# Interface mutations in a minibinder against a Curtobacterium CdiI domain protein

Target, a CdiI immunity protein domain-containing protein from Curtobacterium: MTGLTEIGYENYSEAIPLLGGFLENLYQYWWDDYSSVADYVDFYIDGLSREELAGMSKEFVSLGADGAEGREVDAFLRRMNANYRLGSGSGRALLREVGKRVKELADGAVPKVFD

Starting minibinder, 94 residues: SRAVREVRRQFNALADEAMELADRLIEEPESEEQLERAEHLRIRVMAKRIHFAMHQGRMARAVREGDEDAQRRILARMERLRDQARSILGLLRQ

The target site combines aromatic residues (Tyr27, Tyr29, Tyr40, Phe43, Tyr44, Phe114) with acidic ones (Asp32, Asp33, Asp46, Glu52), spread over helices and loops. The starting design, which serves as the first lead, meets them with helices 2 and 3. All structures and binding effects here are computed, and none of the binders has been made or assayed.

Trial 1. Ile43Glu with Lys48Glu greatly reduces predicted binding. In the current lead, these helix 2 positions supply an isoleucine against target Tyr29 and a lysine that hydrogen-bonds to target Tyr27 and pairs with target Asp33. The variant cannot be placed reliably, but adding carboxylates near an acidic patch plausibly causes repulsion.

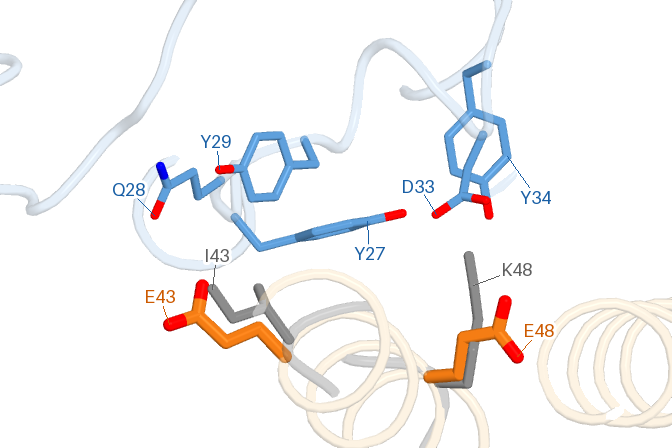
Lys48Glu and Ile43Glu laid onto the earlier pose near target Tyr27, Tyr29 and Asp33, with old side chains gray, new ones orange and target residues blue. Throughout, dashed lines are the polar contacts of just the one model drawn; the discussion ignores those that don't recur across predictions.

Trial 2. His55Glu and Leu81Arg are predicted to diminish binding sharply. Binder His55 in helix 2 and Leu81 in helix 3 both rest against target Phe43, and no dependable pose emerges once they are replaced. Charged side chains probably make a poor enclosure for this nonpolar ring.

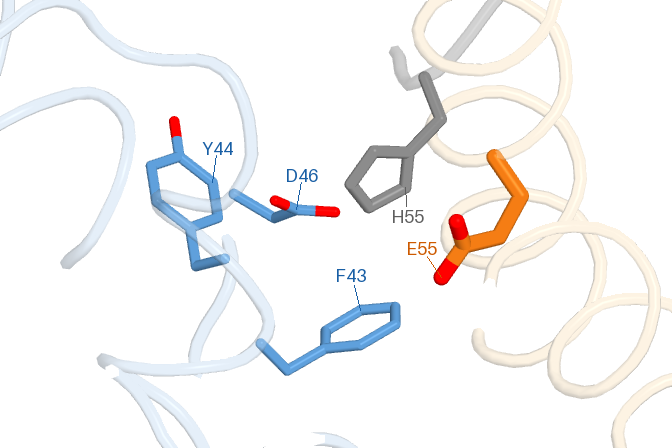
His55Glu beside target Phe43, Tyr44 and Asp46.

Trial 3. With Arg44Leu and Arg77Pro, predicted binding is strongly reduced. The mutations remove salt bridges to target Asp33 and Asp46, respectively, and leave the binding geometry uncertain. Proline, which has no backbone NH to donate, may also distort helix 3.

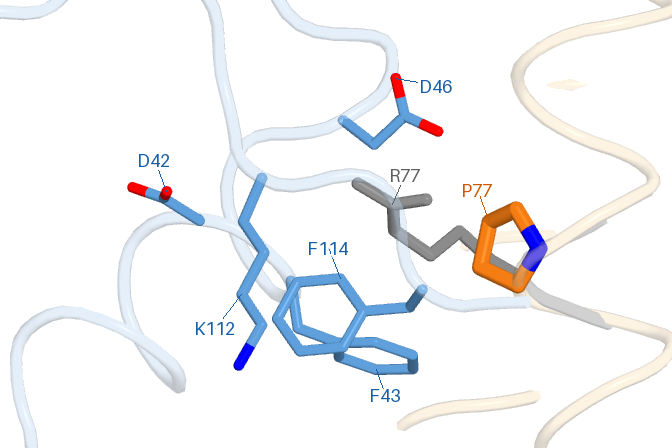
Arg77Pro laid onto the earlier pose near target Asp42, Phe43 and Asp46.

Trial 4. His51Phe plus Ile74Val produces a large reduction in predicted binding. In helix 2, Phe51 gives up the histidine's hydrogen bond to target Tyr40 and additionally reaches target Asn25 and Tyr44, while binder His55 loses contact with target Phe43. In helix 3, the shorter Val74 only grazes target Asp46 and Gly47. The larger ring may disturb neighboring packing, though the two effects are not separated.

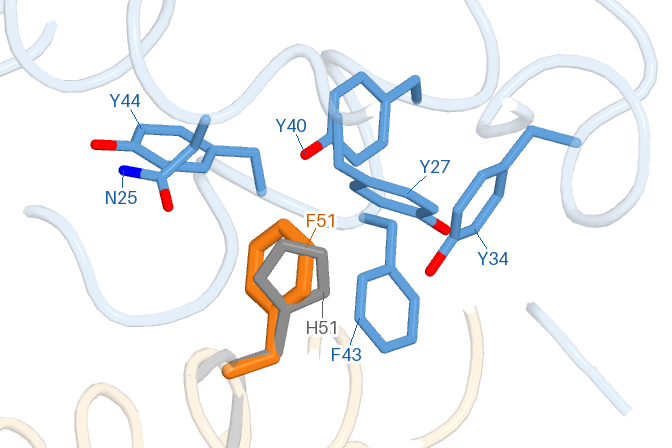
His51Phe among target Asn25, Tyr27, Tyr40 and Tyr44.

Trial 5. Arg77Glu and Gln84Trp, both in helix 3, greatly diminish predicted binding. Binder Arg77 normally lies against target Phe43 and Phe114 and pairs with Asp46, whereas binder Gln84 hardly reaches the target. The new contacts are unresolved, but glutamate could repel target Asp46, and tryptophan could be difficult to accommodate.

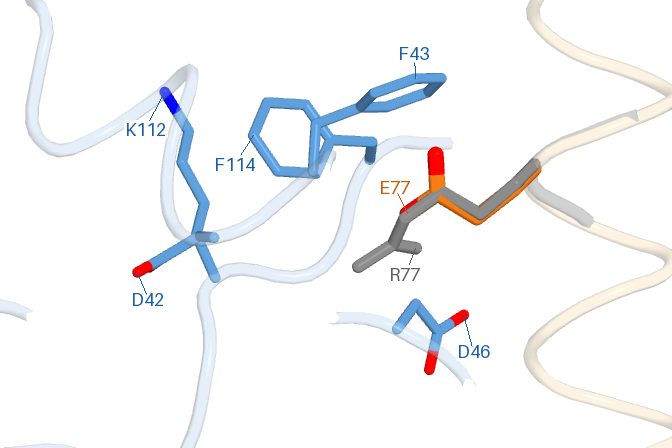
Arg77Glu superimposed on the earlier pose, with target Phe43, Asp46 and Phe114.

Trial 6. For Arg44Gln with Ala47Val, predicted binding is much reduced. In helix 2, glutamine cannot reproduce the arginine's salt bridge to target Asp33, and branched valine may crowd target Tyr27 where alanine fits. Both explanations are tentative because the variant has no trustworthy pose.

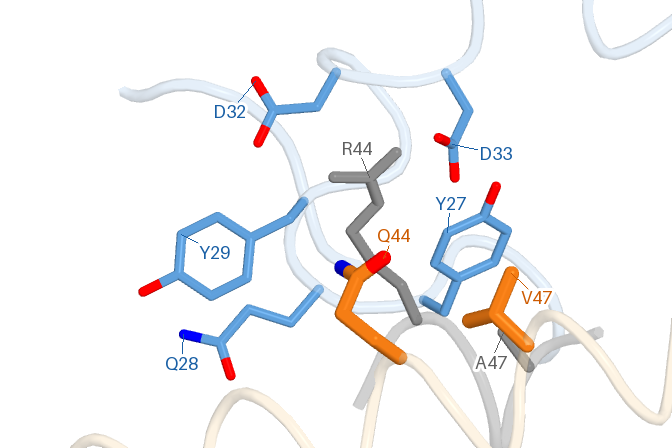
Arg44Gln and Ala47Val with target Tyr27, Tyr29, Asp32 and Asp33.

Trial 7. Glu79Arg, Arg80His and Ser87Glu are predicted to boost binding, and all three helix 3 mutations enter the current lead. His80 retains the arginine's packing against target Phe43 and Phe114, while positions 79 and 87 have no persistent contact before or after. Binder His51 gains contact with target Phe43, and binder Arg77 gains a hydrogen bond to that residue's backbone. These shifts do not clearly explain the gain.

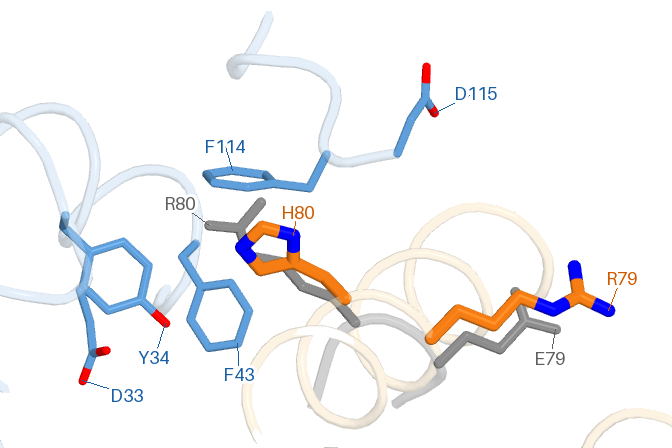
Arg80His and Glu79Arg, shown with target Phe43, Phe114 and Asp115.

Trial 8. With His80Gln and Gln84Arg, predicted binding is improved, and both are carried forward. Gln80 trades contact with target Phe43 for a hydrogen bond to the backbone of target Phe114. Arg84 turns a marginal contact into a salt bridge and a backbone hydrogen bond with target Asp33. Binder Lys48 and His55 also gain hydrogen bonds, while binder Arg77 loses some contacts. Better polar pairing is a likely cause, although neither mutation is isolated.

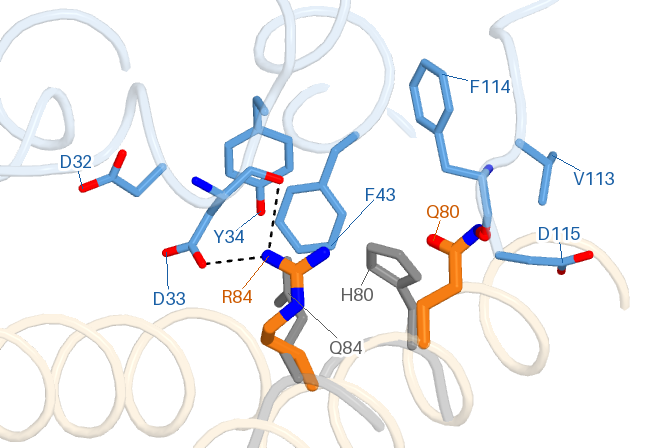
His80Gln and Gln84Arg near target Asp33, Phe43 and Phe114.

Trial 9. His51Leu and Ala70Thr leave predicted binding essentially unchanged and are not retained. Leu51 still lies against target Tyr40 and Phe43, but loses the Tyr40 hydrogen bond and the contact with target Tyr27. Thr70, in helix 3, just brushes target Gly47. The hydrogen bond therefore appears dispensable when a compact nonpolar side chain occupies position 51.

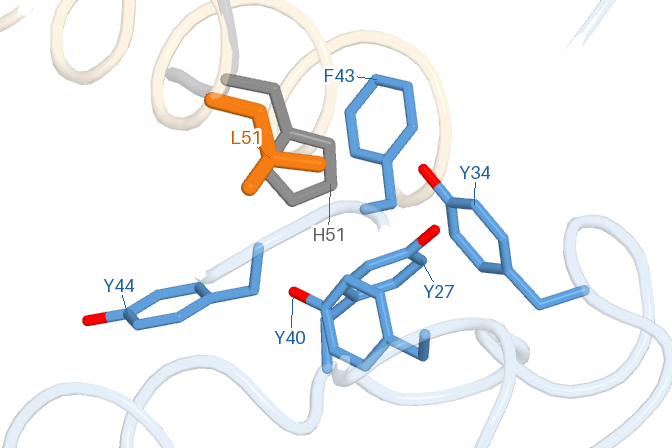
His51Leu facing target Tyr27, Tyr40 and Phe43.

Trial 10. Arg58Val with Ile74His is predicted to diminish binding severely. In the current lead, Arg58 extends from helix 2 to hydrogen-bond with the backbone of target Tyr44 and Asp46, and Ile74 covers target Gly47. The variant finds no reliable placement. Valine has neither the reach nor the donors for those bonds, and histidine may fit poorly over the glycine.

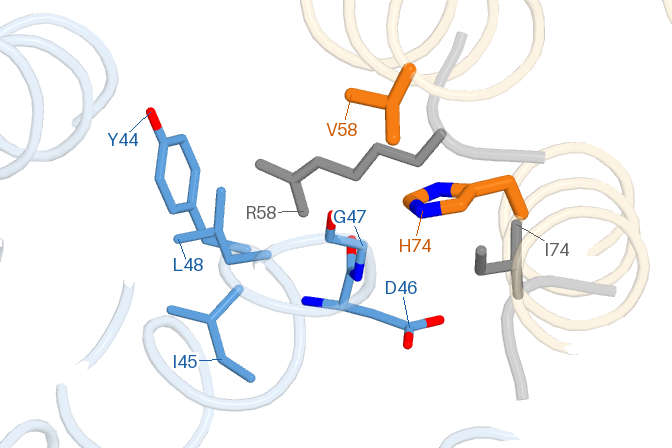
Arg58Val and Ile74His beside the target segment from Tyr44 to Leu48.

Trial 11. His51Leu combined with His55Phe improves predicted binding, and this variant becomes the current lead. Leu51 keeps contact with target Tyr40. Phe55 gives up a hydrogen bond to the backbone of target Phe43 but packs against target Tyr44 as well as Phe43 and Asp46. Because the Leu51 variant in trial 9 is neutral, the gain probably comes from phenylalanine covering this aromatic patch more fully.

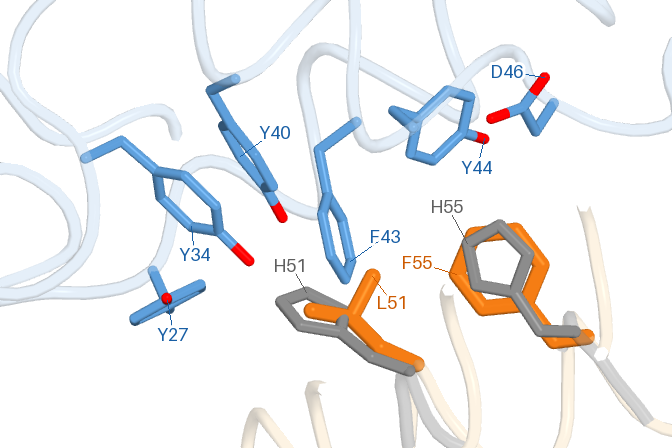
His51Leu and His55Phe with target Tyr40, Phe43 and Tyr44.

Trial 12. After Phe55His, Arg58Gln and Arg61His, predicted binding is greatly reduced. His55 touches only target Phe43, Gln58 fails to make the arginine's backbone hydrogen bonds, and His61 loses the links to target Gly47 and Glu52. This whole stretch of helix 2 loosens its hold, so no single mutation can be assigned the loss.

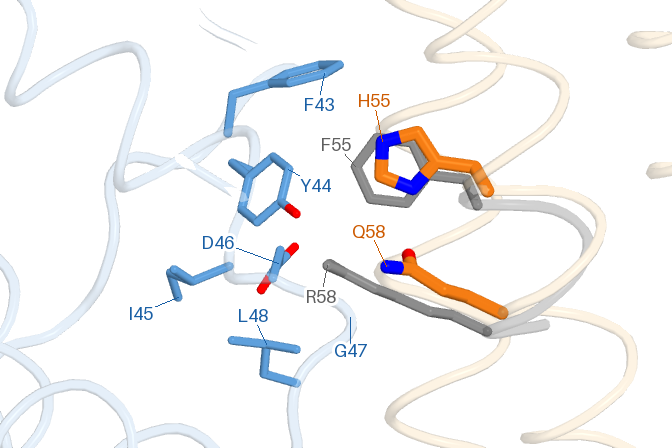
Arg58Gln and Phe55His near target Phe43, Tyr44, Asp46 and Gly47.

Trial 13. Lys48Ala, Ile74Val and Arg79Glu make little difference to predicted binding, so the current lead stands. Ala48 loses target Tyr27 and Asp33, Val74 makes only glancing contact near target Gly47, and position 79 remains off the interface. Binder Arg84 regains its salt bridge to target Asp33, which is absent in the current lead, and may compensate for the lysine. The tolerance of Val74 also suggests that Phe51 is the main liability in trial 4.

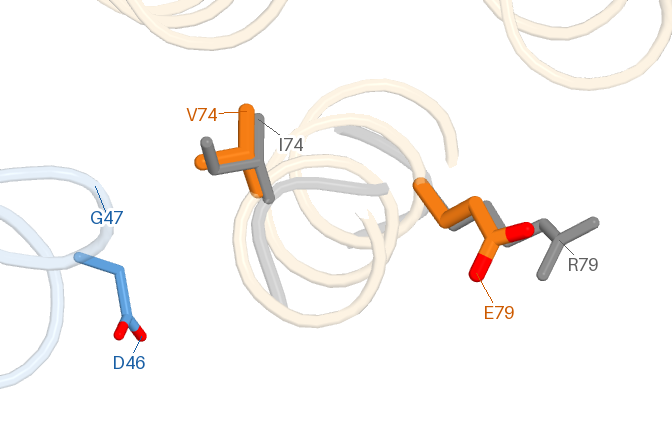
Ile74Val and Arg79Glu, shown with target Asp46 and Gly47.

Trial 14. Arg58Ala, Arg77Glu and Leu81Met together cause a steep reduction in predicted binding. The binder adopts a different pose, with Ala58 and Met81 making no consistent contact. Glu77 lies against target Tyr27, Gln28 and Tyr29 instead of Phe43 and Asp46. Removing both arginines plausibly releases the binder from the region around target Asp46.

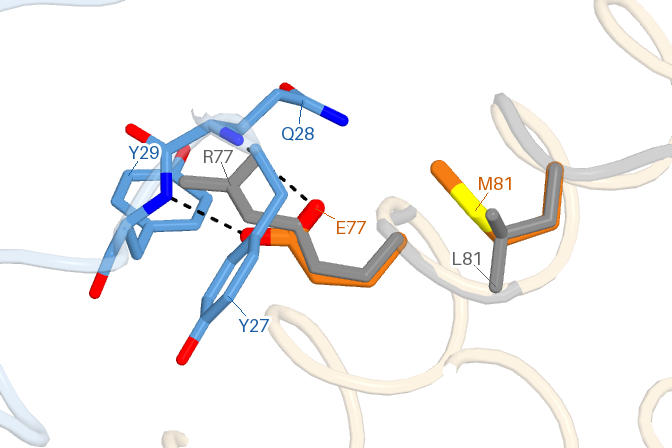
Arg77Glu and Leu81Met with target Tyr27, Gln28 and Tyr29, the old binder laid onto the new pose.

Trial 15. Leu51Lys and Arg73Met are predicted to diminish binding greatly. Lys51 adds a hydrogen bond to target Tyr40, but binder Phe55 loses contact with target Tyr44. In helix 3, Met73 still touches target Asp46 but cannot form the salt bridge. Partly burying a charge among aromatic rings, losing the ion pair, or both may outweigh the new bond.

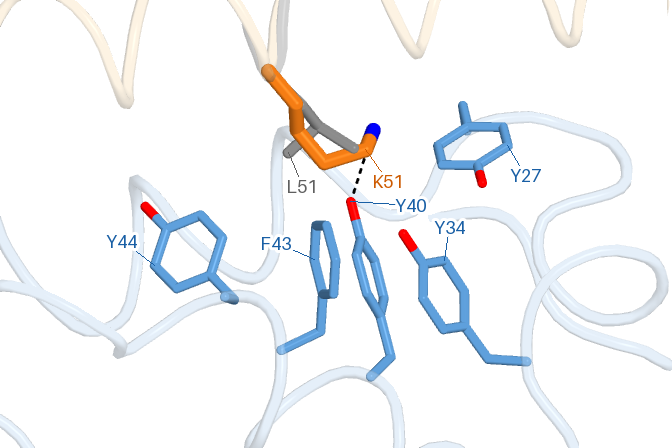
Leu51Lys among target Tyr40, Phe43 and Tyr44.

Trial 16. With Phe55Ile and Arg61Lys, predicted binding is reduced. Ile55 retains target Phe43 but loses Tyr44 and Asp46. Lys61 scarcely reaches target Glu52 and lacks the hydrogen bond to target Gly47. Hydrophobicity and charge are conserved, which suggests that shape or reach matters at one or both positions.

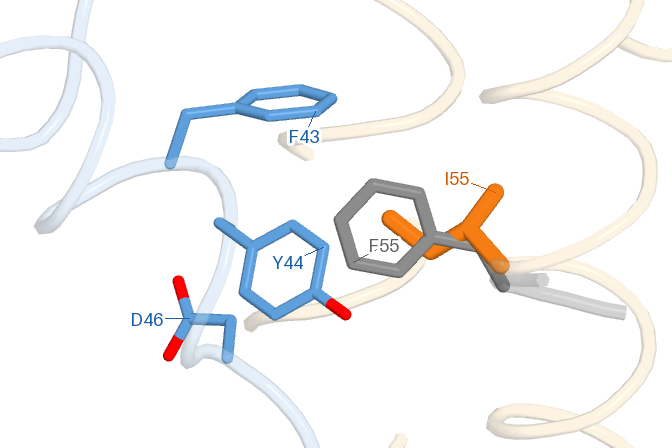
Phe55Ile next to target Phe43, Tyr44 and Asp46.

Trial 17. Ile43Phe, Phe55His and Arg77Leu diminish predicted binding. The phenylalanine at binder position 43 keeps the contacts with target Gln28 and Tyr29, while His55 exchanges packing against target Tyr44 for a backbone hydrogen bond. Leu77 preserves packing against target Phe43, Asp46 and Phe114, but loses the salt bridge and hydrogen bonds. That residual packing may help explain why the loss is milder than in variants with glutamate or proline here.

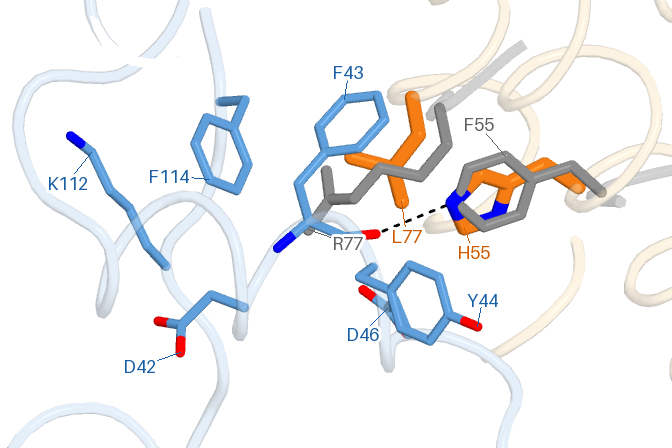
Arg77Leu and Phe55His with target Phe43, Tyr44, Asp46 and Phe114.

Trial 18. For Lys48Ser with Arg61Glu, predicted binding is about unchanged, and neither is adopted. Both positions disengage, giving up salt bridges to target Asp33 and Glu52, respectively, while binder Arg84 again pairs with target Asp33. Tolerance of a charge reversal at position 61 suggests that the losses in trials 12 and 16 stem mainly from the accompanying mutations.

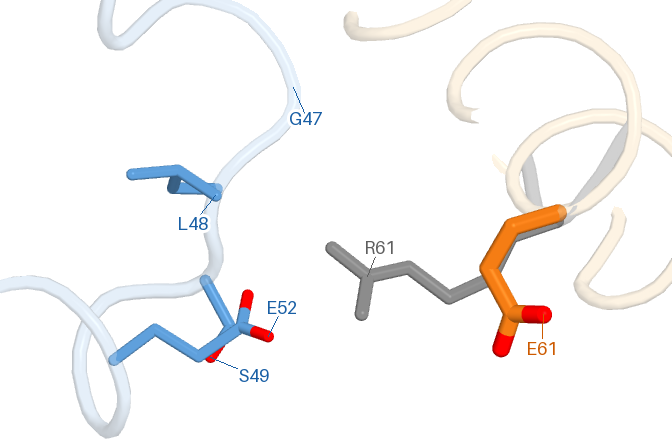
Arg61Glu near target Gly47 and Glu52.

The best design is the variant from trial 11, whose predicted binding is greatly improved over the start. It carries His51Leu, His55Phe, Glu79Arg, Arg80Gln, Gln84Arg and Ser87Glu.

Final sequence: SRAVREVRRQFNALADEAMELADRLIEEPESEEQLERAEHLRIRVMAKRILFAMFQGRMARAVREGDEDAQRRILARMRQLRDRAREILGLLRQ

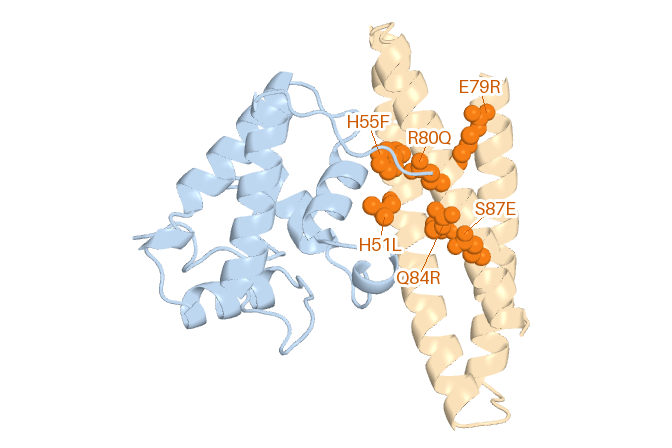
The final complex, with the target pale blue, the binder pale orange and side chains that differ from the start as orange spheres.

The predictions favor a nonpolar center bordered by arginines, although combined mutations make each position's role an inference. At the center, they favor binder Phe55 across target Phe43 and Tyr44, leucine or histidine at position 51 against target Tyr40, and binder Leu81 against target Phe43. Around target Asp46, they favor binder Arg58 for backbone hydrogen bonds and Arg77, probably with Arg73, for salt bridges. Elsewhere, the preferred binder keeps nonpolar Ile43 and small Ala47 against the target's loop tyrosines, Gln80 at the backbone of target Phe114, and Arg44 plus either Lys48 or Arg84 at target Asp33. Binder Arg61 appears replaceable. The predictions disfavor acidic side chains facing target Asp33 or Asp46, charges in the aromatic center, phenylalanine at position 51, shorter residues at position 58 and proline within helix 3.